# Substitutions in a nanobody against a Brachyspira DUF2442 protein

Target, a DUF2442 domain-containing protein from Brachyspira (possibly one domain of it): MTFHKIKNVKALDNLILEIIFENEEIKYYDIKKLISEHKEFEILNDKTLFNLVKVDVGGYGISWNDDLDISCNTLYYSPS

Starting nanobody (VHH), numbered sequentially along the chain: EVQLVESGGRLVRTGGSLRLSCAASGFTFSRRGMGWFRQAPGKEREVVAAIDSIGGTAWHADFVKGRFTISRDNAKNTVYLQMNSLKPEDTAVYYCAAGKSSRYGPTEEEYDYWGQGTQVTVSS

Predicted starting complex, target first:
């Protein structure tokens, strides 16, 4: 099974992330659904925190802090 | 206190099926990825399947693809491993593990908490 590693992530307006995978595919992820399903992500409505998103070492995911992260495969296979 | 308690391991014949369960307590289950590992006698422990916490995205090792399925029920704080078409090579102690974060990974170092294991024995 393949890990779809992340090359780059960019925070956009309206809680949207632009994610570029190592195979050069580009996908957009809407954090609003994540927030509605997982209350711990509600703090990402703070644009300062949302904009701090980074790719984790090795590209296995993205994170905003030690507590808030998303795996590369979740982002890759997500319909939004 | 964190606890992961596996159950469901037993002796079955080749071609049989088993469902393993892992009940979790003492941590926020819904925020952590979960994995199943196994260790056969004389071998290193290896990842079998893993599932993240937020998208429910599952990963399965190639040697179990199509035969085993990981799933989770956050309302019951439980992760499962459905094991079909069992082979003698699947004989091992199976361990449940809780990740350090909402994601999963292929190595033991990505997991904080471990269960005691449940023995699965597949006879010819």
């Amino acid at each position: 099974m393949t890990f779809h590693k992340i090359k780059n992530v960019k925070a956009l307006d309206n809680l949207i992330l632009e994610i570029i995978f190592e195979n050069e595919e580009i996908k957009y992820y809407d954090i609003k659904k994540l927030i509605s399903e997982h209350k711990e992500f509600e703090i990402l409505n703070d644009k300062t925190l949302f904009n701090l998103v980074k790719v984790d070492v090795g590209g296995y995911g993205i994170s905003w802090n030690d507590d808030l992260d998303i795996s590369c495969n979740t982002l890759y296979y997500s319909p939004s | 206190e964190v606890q992961l308690v596996e159950s469901g391991g037993r002796l079955v014949r080749t071609g049989g099926s088993l469902r393993l369960s892992c009940a979790a307590s003492g941590f926020t289950f819904s925020r952590r990825g979960m994995g199943w590992f196994r260790q056969a006698p004389g071998k290193e422990r290896e990842v079998v399947a893993a599932i993240d916490s937020i998208g429910g995205t599952a990963w399965h090792a190639d040697f179990v693809k199509g035969r085993f399925t990981i799933s989770r029920d956050n309302a019951k704080n439980t992760v499962y491993l459905q094991m079909n078409s069992l082979k003698p090579e699947d004989t091992a102690v199976y361990y449940c593990a809780a990740g350090k974060s909402s994601r999963y990974g292929p190595t033991e170092e990505e997991y904080d908490y471990w269960g005691q294991g449940t023995q699965v024995t597949v006879s010819s």

All structures and changes in binding described here come from computation, not from measurement.

## 1. Asp52→Gly/Thr57→Asn/Ser101→Asn

With Asp52→Gly/Thr57→Asn in the nanobody's CDR2 and Ser101→Asn in CDR3, predicted binding is essentially unchanged. Neither this candidate nor the starting design can be placed reliably on the target, so there are no contacts to compare. The starting design remains the parent sequence.

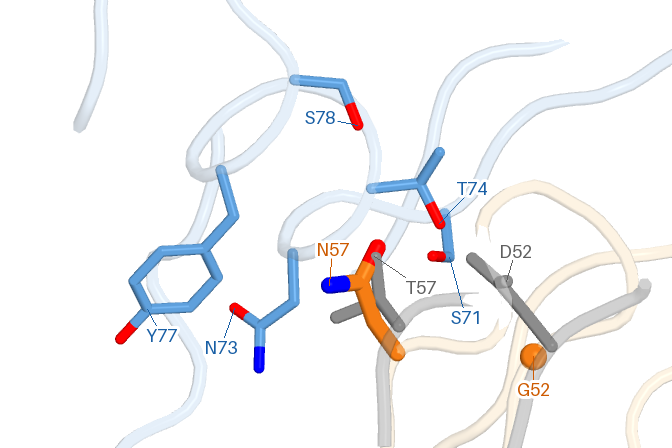
Thr57→Asn and Asp52→Gly, with old side chains in gray, new ones in orange, and target residues including Ser71, Asn73, Thr74 and Tyr77 in blue. Only one of the repeated predictions is pictured each time, with dashes for its possible hydrogen bonds; only those that persist from model to model count as bonds in the text.

## 2. Arg103→Leu

Arg103→Leu in CDR3 ranks lower than the parent sequence and is dropped. A long, positive side chain becomes a shorter hydrophobic one, but without a dependable pose the loss cannot be traced to a contact.

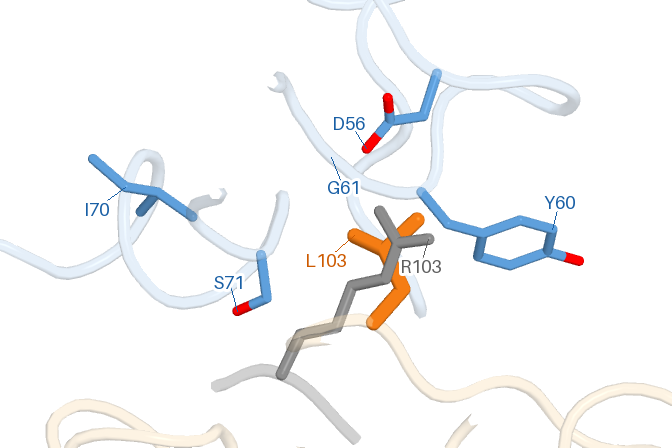
Arg103→Leu with target residues Asp56, Tyr60, Ile70 and Ser71.

## 3. Ser30→Asn/Arg31→Ser/Arg103→Ile

Computed binding goes down when Ser30→Asn/Arg31→Ser in CDR1 is combined with Arg103→Ile in CDR3. Both loops lose positive charge, though the binding mode is uncertain and no single substitution can be blamed. None is kept.

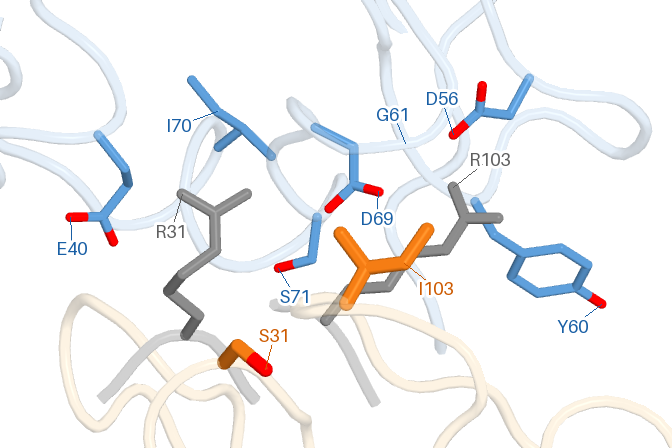
Arg103→Ile and Arg31→Ser with the target's Glu40, Asp56, Tyr60 and Asp69.

## 4. Ser53→Gln

Ser53→Gln in CDR2 is predicted to weaken binding. Glutamine is still polar but reaches further than serine, and the model does not establish what it meets. Ser53 stays.

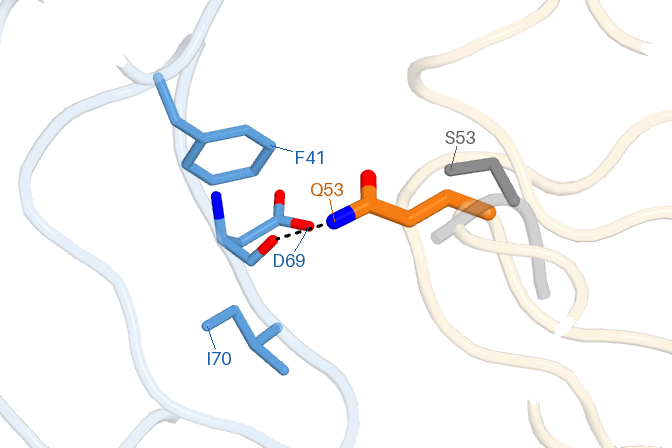
Ser53→Gln alongside target Phe41, Asp69 and Ile70.

## 5. Arg31→Ser/Trp59→Leu/Ser101→Asp

Arg31→Ser/Trp59→Leu/Ser101→Asp, one substitution in each CDR, reduces predicted binding. The candidate is more negative and lacks a large aromatic ring. Its position on the target is unresolved, leaving the cause open, and it is set aside.

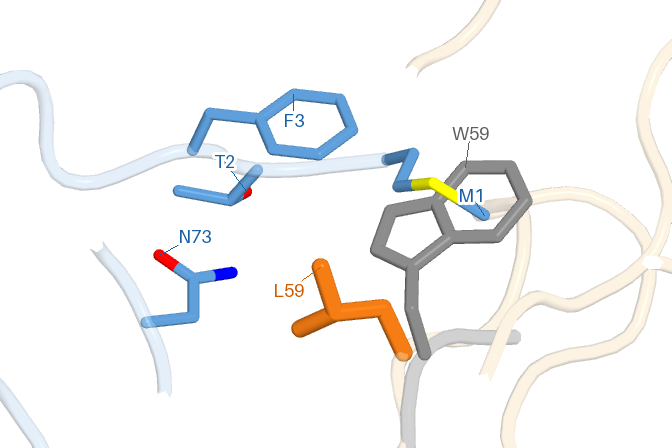
Trp59→Leu with target residues Met1, Thr2, Phe3 and Asn73.

## 6. Ser53→Trp/Thr57→Ile/Pro106→Val

The candidate carrying Ser53→Trp/Thr57→Ile in CDR2 and Pro106→Val in CDR3 ranks lower. Adding hydrophobic bulk to one loop while freeing the backbone of the other yields no well-defined complex. The parent sequence stands.

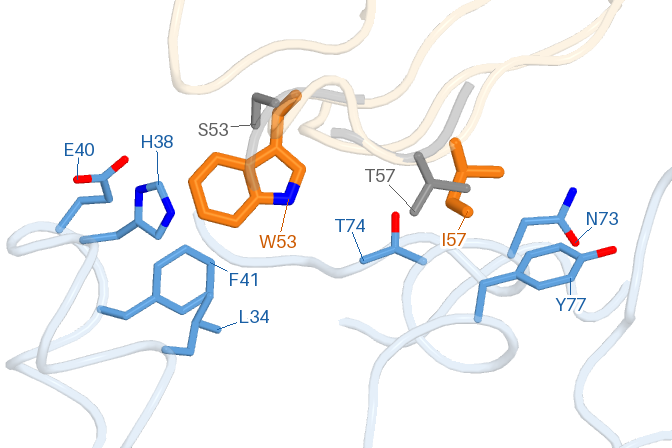
Thr57→Ile and Ser53→Trp with the target's Leu34, His38, Phe41, Thr74 and Tyr77.

## 7. Ile54→His

Computed binding goes down with Ile54→His in CDR2. A polar ring replaces a branched hydrocarbon, which may mean that this position prefers a nonpolar side chain, although no trustworthy pose supports the inference. Histidine is not adopted.

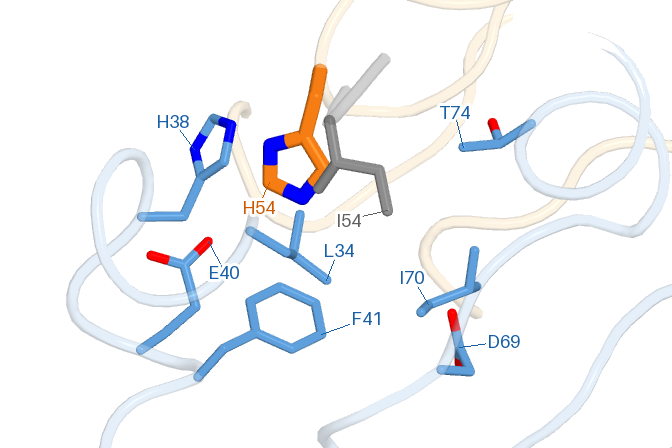
Ile54→His shown with target Leu34, His38, Phe41 and Ile70.

## 8. Ile54→Val

Ile54→Val, at the same CDR2 position, is predicted to weaken binding. Valine keeps the branching and hydrophobicity but is one carbon smaller, so size may matter here too. The placement is still uncertain, and Ile54 is retained.

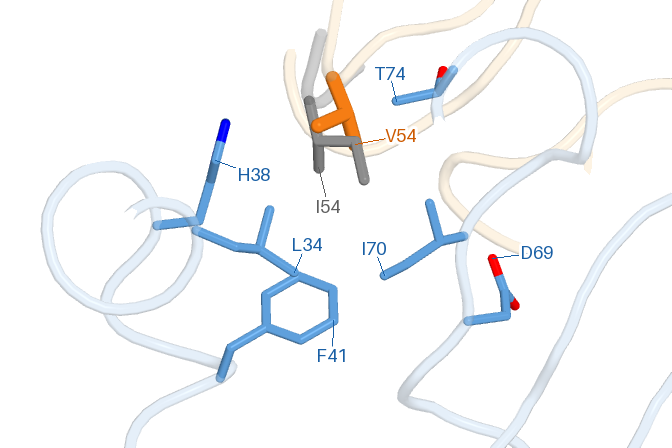
Ile54→Val shown with target Leu34, His38, Phe41 and Ile70.

## 9. Arg31→Asn

Arg31→Asn in CDR1 ranks about level with the parent sequence and is not carried forward. Removing this charge has no evident effect in a nanobody that lacks a settled orientation on the target.

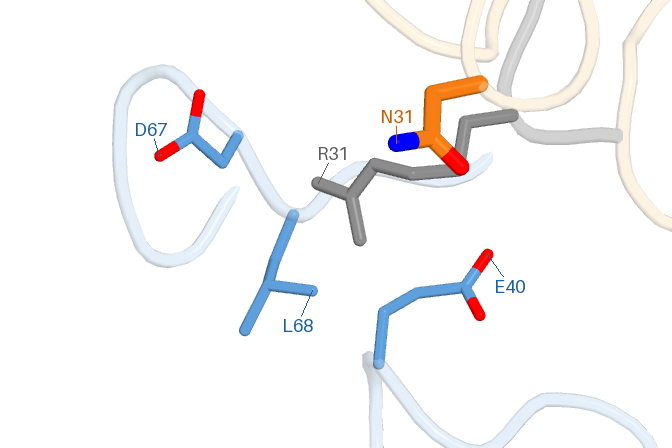
Arg31→Asn with target residues Glu40, Asp67 and Leu68.

## 10. Ala58→Pro

With Ala58→Pro in CDR2, computed binding goes up sharply. The nanobody now takes a confident position on the target, yet Pro58 itself only grazes target Met1, too little to explain the gain. Proline restricts backbone rotation, so it plausibly holds this end of CDR2 in a shape that lets its neighbours engage. This candidate becomes the parent sequence.

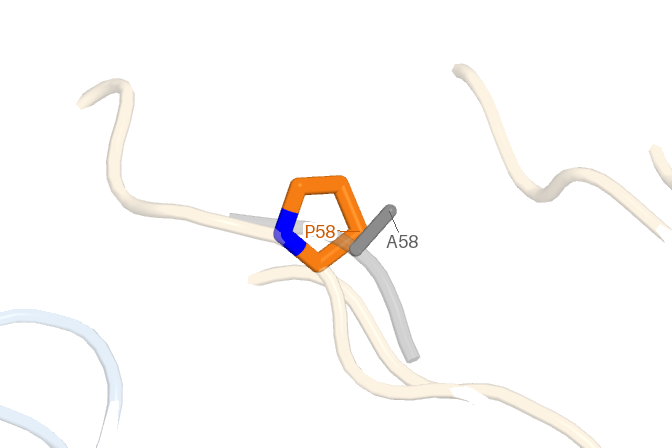
Ala58→Pro, with no target residue near enough to be drawn.

## 11. Ser101→Arg/Ser102→His/Gly105→Ala

The modelled interface improves with Ser101→Arg/Ser102→His/Gly105→Ala, all in CDR3. In the parent sequence, both serines hydrogen-bond to target Asp69. The longer, positive Arg101 forms salt bridges with target Asp56 and Asp69 and lies against target Asp66. His102 keeps the bond from its own backbone to Asp69, gives up serine's other bonds there, and instead hydrogen-bonds to target Glu40 while resting against it and target Phe41. Ala105, like the glycine, only brushes target Phe3.

A better match to this acidic surface is a likely reason, but this candidate cannot separate the contributions. All three substitutions enter the parent sequence.

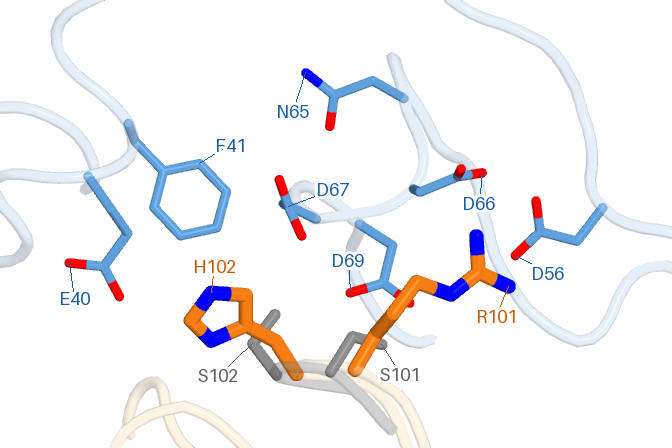
Ser102→His and Ser101→Arg with the target's Glu40, Phe41, Asp56, Asp66 and Asp69.

## 12. Pro58→Ile

Predicted binding is greatly reduced by Pro58→Ile in CDR2. Either residue makes only glancing contact with target Met1, and the differences appear elsewhere. The nanobody's Ile54 loses target Ile70, its Thr57 moves from target Tyr77 to Asn73, and its Arg101 loses the salt bridge to target Asp69. A new salt bridge from Arg31 to target Glu40 and a hydrogen bond from Asp52 to target Ser71 do not compensate.

Alanine and isoleucine both fall far short of proline, which points to backbone shape more than side-chain size. Pro58 stays.

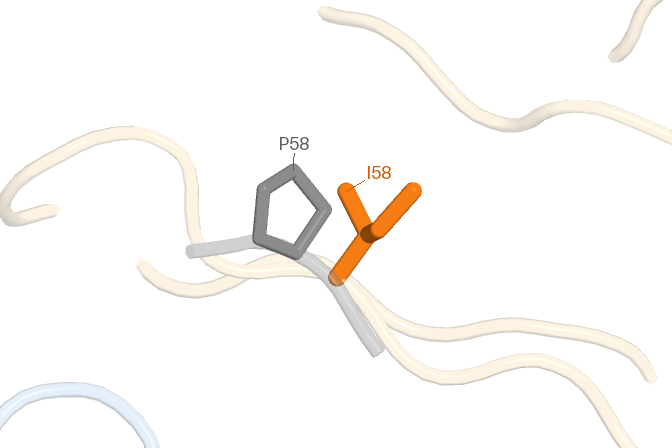
Pro58→Ile, with no target residue within drawing range.

## 13. Asp52→Phe

Asp52→Phe in CDR2 ranks far lower. Aspartate hydrogen-bonds to target Thr74, whereas phenylalanine can only press against target Ile70, Ser71 and Thr74. Meanwhile, the nanobody's Ile54 loses its packing with target Phe41 and Ile70, and Arg101 loses its salt bridge to target Asp56. The ring appears to crowd a patch that Ile54 already fills, at the cost of a polar bond. Asp52 is retained.

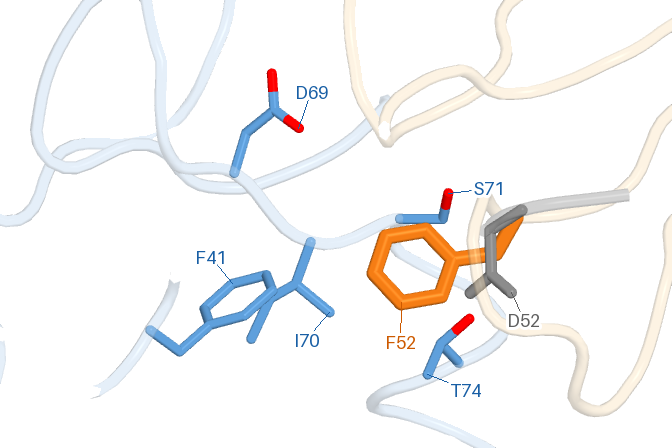
Asp52→Phe with target residues Phe41, Ile70, Ser71 and Thr74.

## 14. His102→Ser

The CDR3 reversion His102→Ser makes computed binding go down steeply. Serine recovers its extra hydrogen bonds to target Asp69 but gives up the contacts with target Glu40 and Phe41. This isolates His102 as an important part of candidate 11, probably because its ring offers both a hydrogen-bonding group and a flat packing surface beyond serine's reach. The parent sequence keeps histidine.

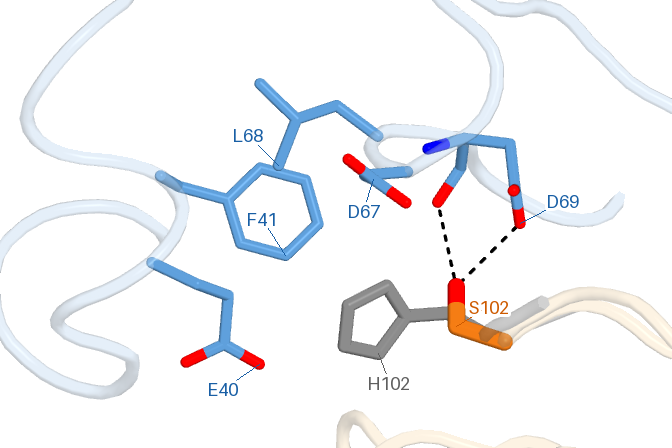
His102→Ser alongside target Glu40, Phe41, Asp67 and Asp69.

## 15. Arg103→Leu

On the current parent sequence, Arg103→Leu in CDR3 is predicted to strengthen binding. Arginine forms salt bridges with target Asp56 and Asp69 and reaches target Tyr60. Leucine gives these up but preserves the backbone hydrogen bond to Asp69 and the packing along target Asp69, Ile70 and Ser71. Nearby, the nanobody's Tyr104 gains contact with target Asn73, while Arg101 loses its salt bridge to Asp69.

With Arg101 already facing the acidic patch, a second arginine may be redundant, and a compact side chain may let the loop settle better. The same substitution ranks lower in candidate 2, which has neither Arg101 nor Pro58, so its value depends on the background. Leu103 joins the parent sequence.

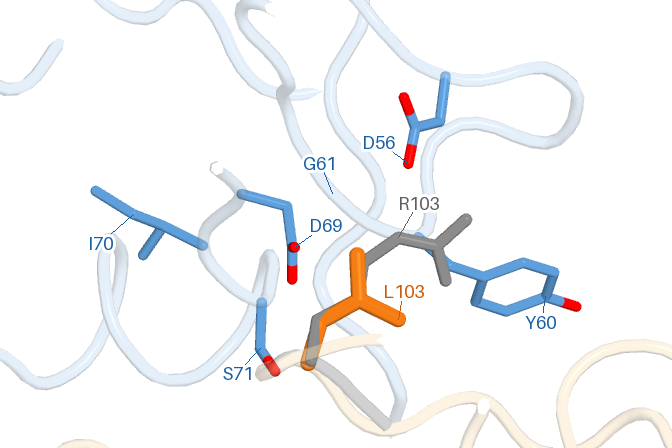
Arg103→Leu with the target's Asp56, Tyr60, Asp69, Ile70 and Ser71.

## 16. Arg31→Ser/Ser53→Arg/Gly56→Thr

The modelled interface deteriorates severely with Arg31→Ser in CDR1 and Ser53→Arg/Gly56→Thr in CDR2. In the parent sequence, Arg31 makes a salt bridge with target Glu40, while Ser53 and Gly56 just skim target His38 and Thr74, respectively. The candidate can no longer be docked with confidence. The missing charge pair, the added bulk or the loss of glycine's flexibility could each contribute, and all three substitutions are discarded.

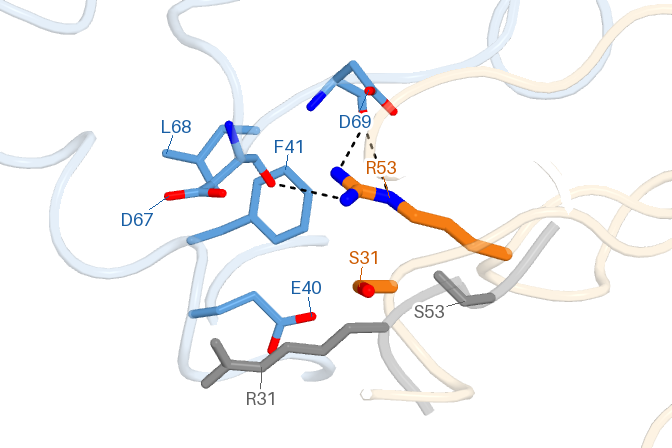
Ser53→Arg and Arg31→Ser with target Glu40, Phe41, Asp67 and Asp69.

## 17. Arg101→Ser

Arg101→Ser, a reversion in CDR3, reduces predicted binding. Serine hydrogen-bonds to target Asp69 but cannot replace the salt bridge to target Asp56. The rest of the loop also loosens: His102 loses a hydrogen bond to the backbone of target Asp67, Tyr104 leaves target Asn73, and Ala105 leaves target Tyr60. Arg101 seems to help seat CDR3 as well as supply charge, and it is kept.

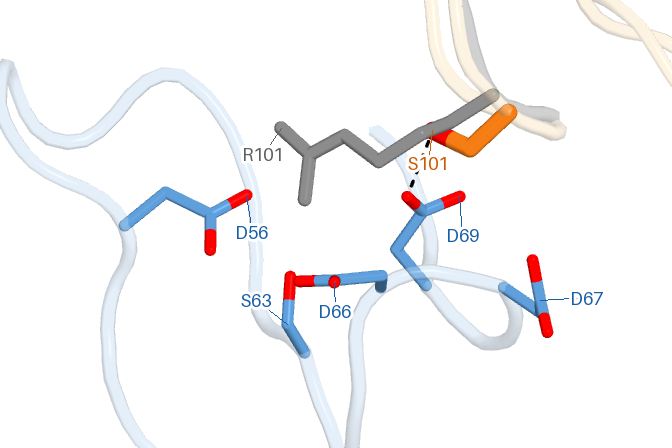
Arg101→Ser with target residues Asp56, Asp66, Asp67 and Asp69.

## 18. Arg101→His

Arg101→His in CDR3 ranks lower. Histidine sits against target Asp66 and Asp69 and hydrogen-bonds to the Asp66 backbone, but it is shorter than arginine and mostly uncharged. As with serine, the salt bridge to target Asp56 disappears, along with the His102 bond to target Asp67 and the Tyr104 contact with target Asn73. Both results suggest a preference for a long, positive side chain. The parent sequence is unchanged.

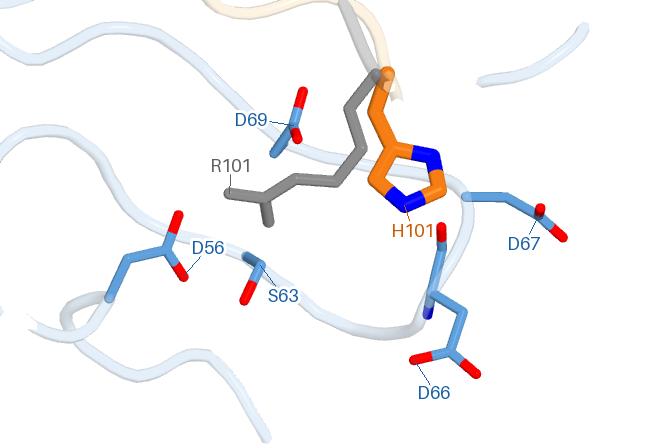
Arg101→His with target residues Asp56, Ser63, Asp66 and Asp69.

## 19. Arg31→Asn/Trp59→Thr/Pro106→Phe

Computed binding goes down markedly with Arg31→Asn/Trp59→Thr/Pro106→Phe, in CDR1, CDR2 and CDR3 respectively. Asn31 hardly reaches target Glu40, arginine's salt-bridge partner. Thr59 still meets target Met1 and Phe3 but lacks tryptophan's hydrogen bond to the Met1 backbone. Phe106 contacts target Phe3 and Tyr60, as proline does.

The whole nanobody also shifts, separating Ile54 from target Ile70 and Thr57 from target Tyr77, and breaking the main-chain bond between framework His60 and target Met1. The loss cannot be assigned to one substitution, and none is carried forward.

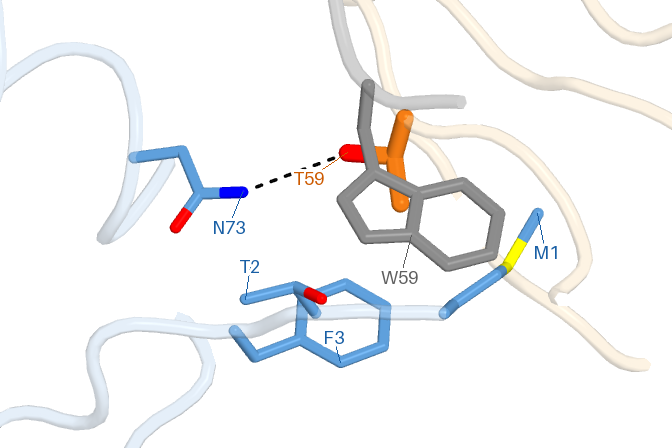
Trp59→Thr with the target's Met1, Thr2, Phe3 and Asn73.

## Final design

The best design is candidate 15, which carries Ala58→Pro/Ser101→Arg/Ser102→His/Arg103→Leu/Gly105→Ala. It ranks far higher than the starting nanobody, and its interface is predicted with confidence.

Final sequence: EVQLVESGGRLVRTGGSLRLSCAASGFTFSRRGMGWFRQAPGKEREVVAAIDSIGGTPWHADFVKGRFTISRDNAKNTVYLQMNSLKPEDTAVYYCAAGKRHLYAPTEEEYDYWGQGTQVTVSS

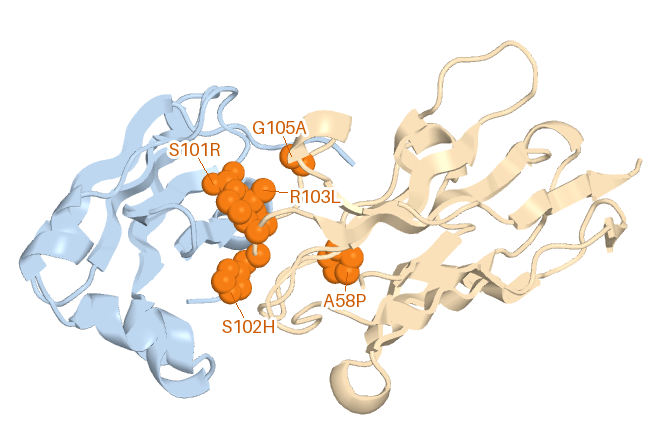
The whole final complex, with the target in pale blue, the nanobody in pale orange, and side chains that differ from the start as orange spheres.

## What this target wants from a binder

The predictions favor a CDR3 that runs along the target's Asp69–Ser71 strand, held by backbone hydrogen bonds from His102, Leu103 and Tyr104. Position 101 does best with arginine, long and positive enough to pair with target Asp56. Position 102 suits a polar ring that reaches target Glu40 and Phe41. With these and Pro58 in place, leucine is preferred to arginine at 103. The nanobody's Tyr104, Ala105 and Pro106 together cover target Phe3 and Tyr60, though none is tested alone.

In CDR2, the predictions strongly favor Pro58, apparently for its effect on the backbone. They also favor the small, polar Asp52 next to target Thr74, and the hydrophobic Ile54 against target Leu34, His38, Phe41 and Ile70. Other modelled contacts are less directly tested: Arg31 pairs with target Glu40, Thr57 rests on target Tyr77, and Trp59 and the framework residues His60 and Asp62 hydrogen-bond to the backbone of target Met1.

The predictions argue against replacing Pro58, putting a bulky ring at 52, making 54 smaller or polar, and shortening 101 or 102. New local contacts tend not to pay when they unseat the binder's Ile54 or break the salt bridge between its Arg101 and target Asp56.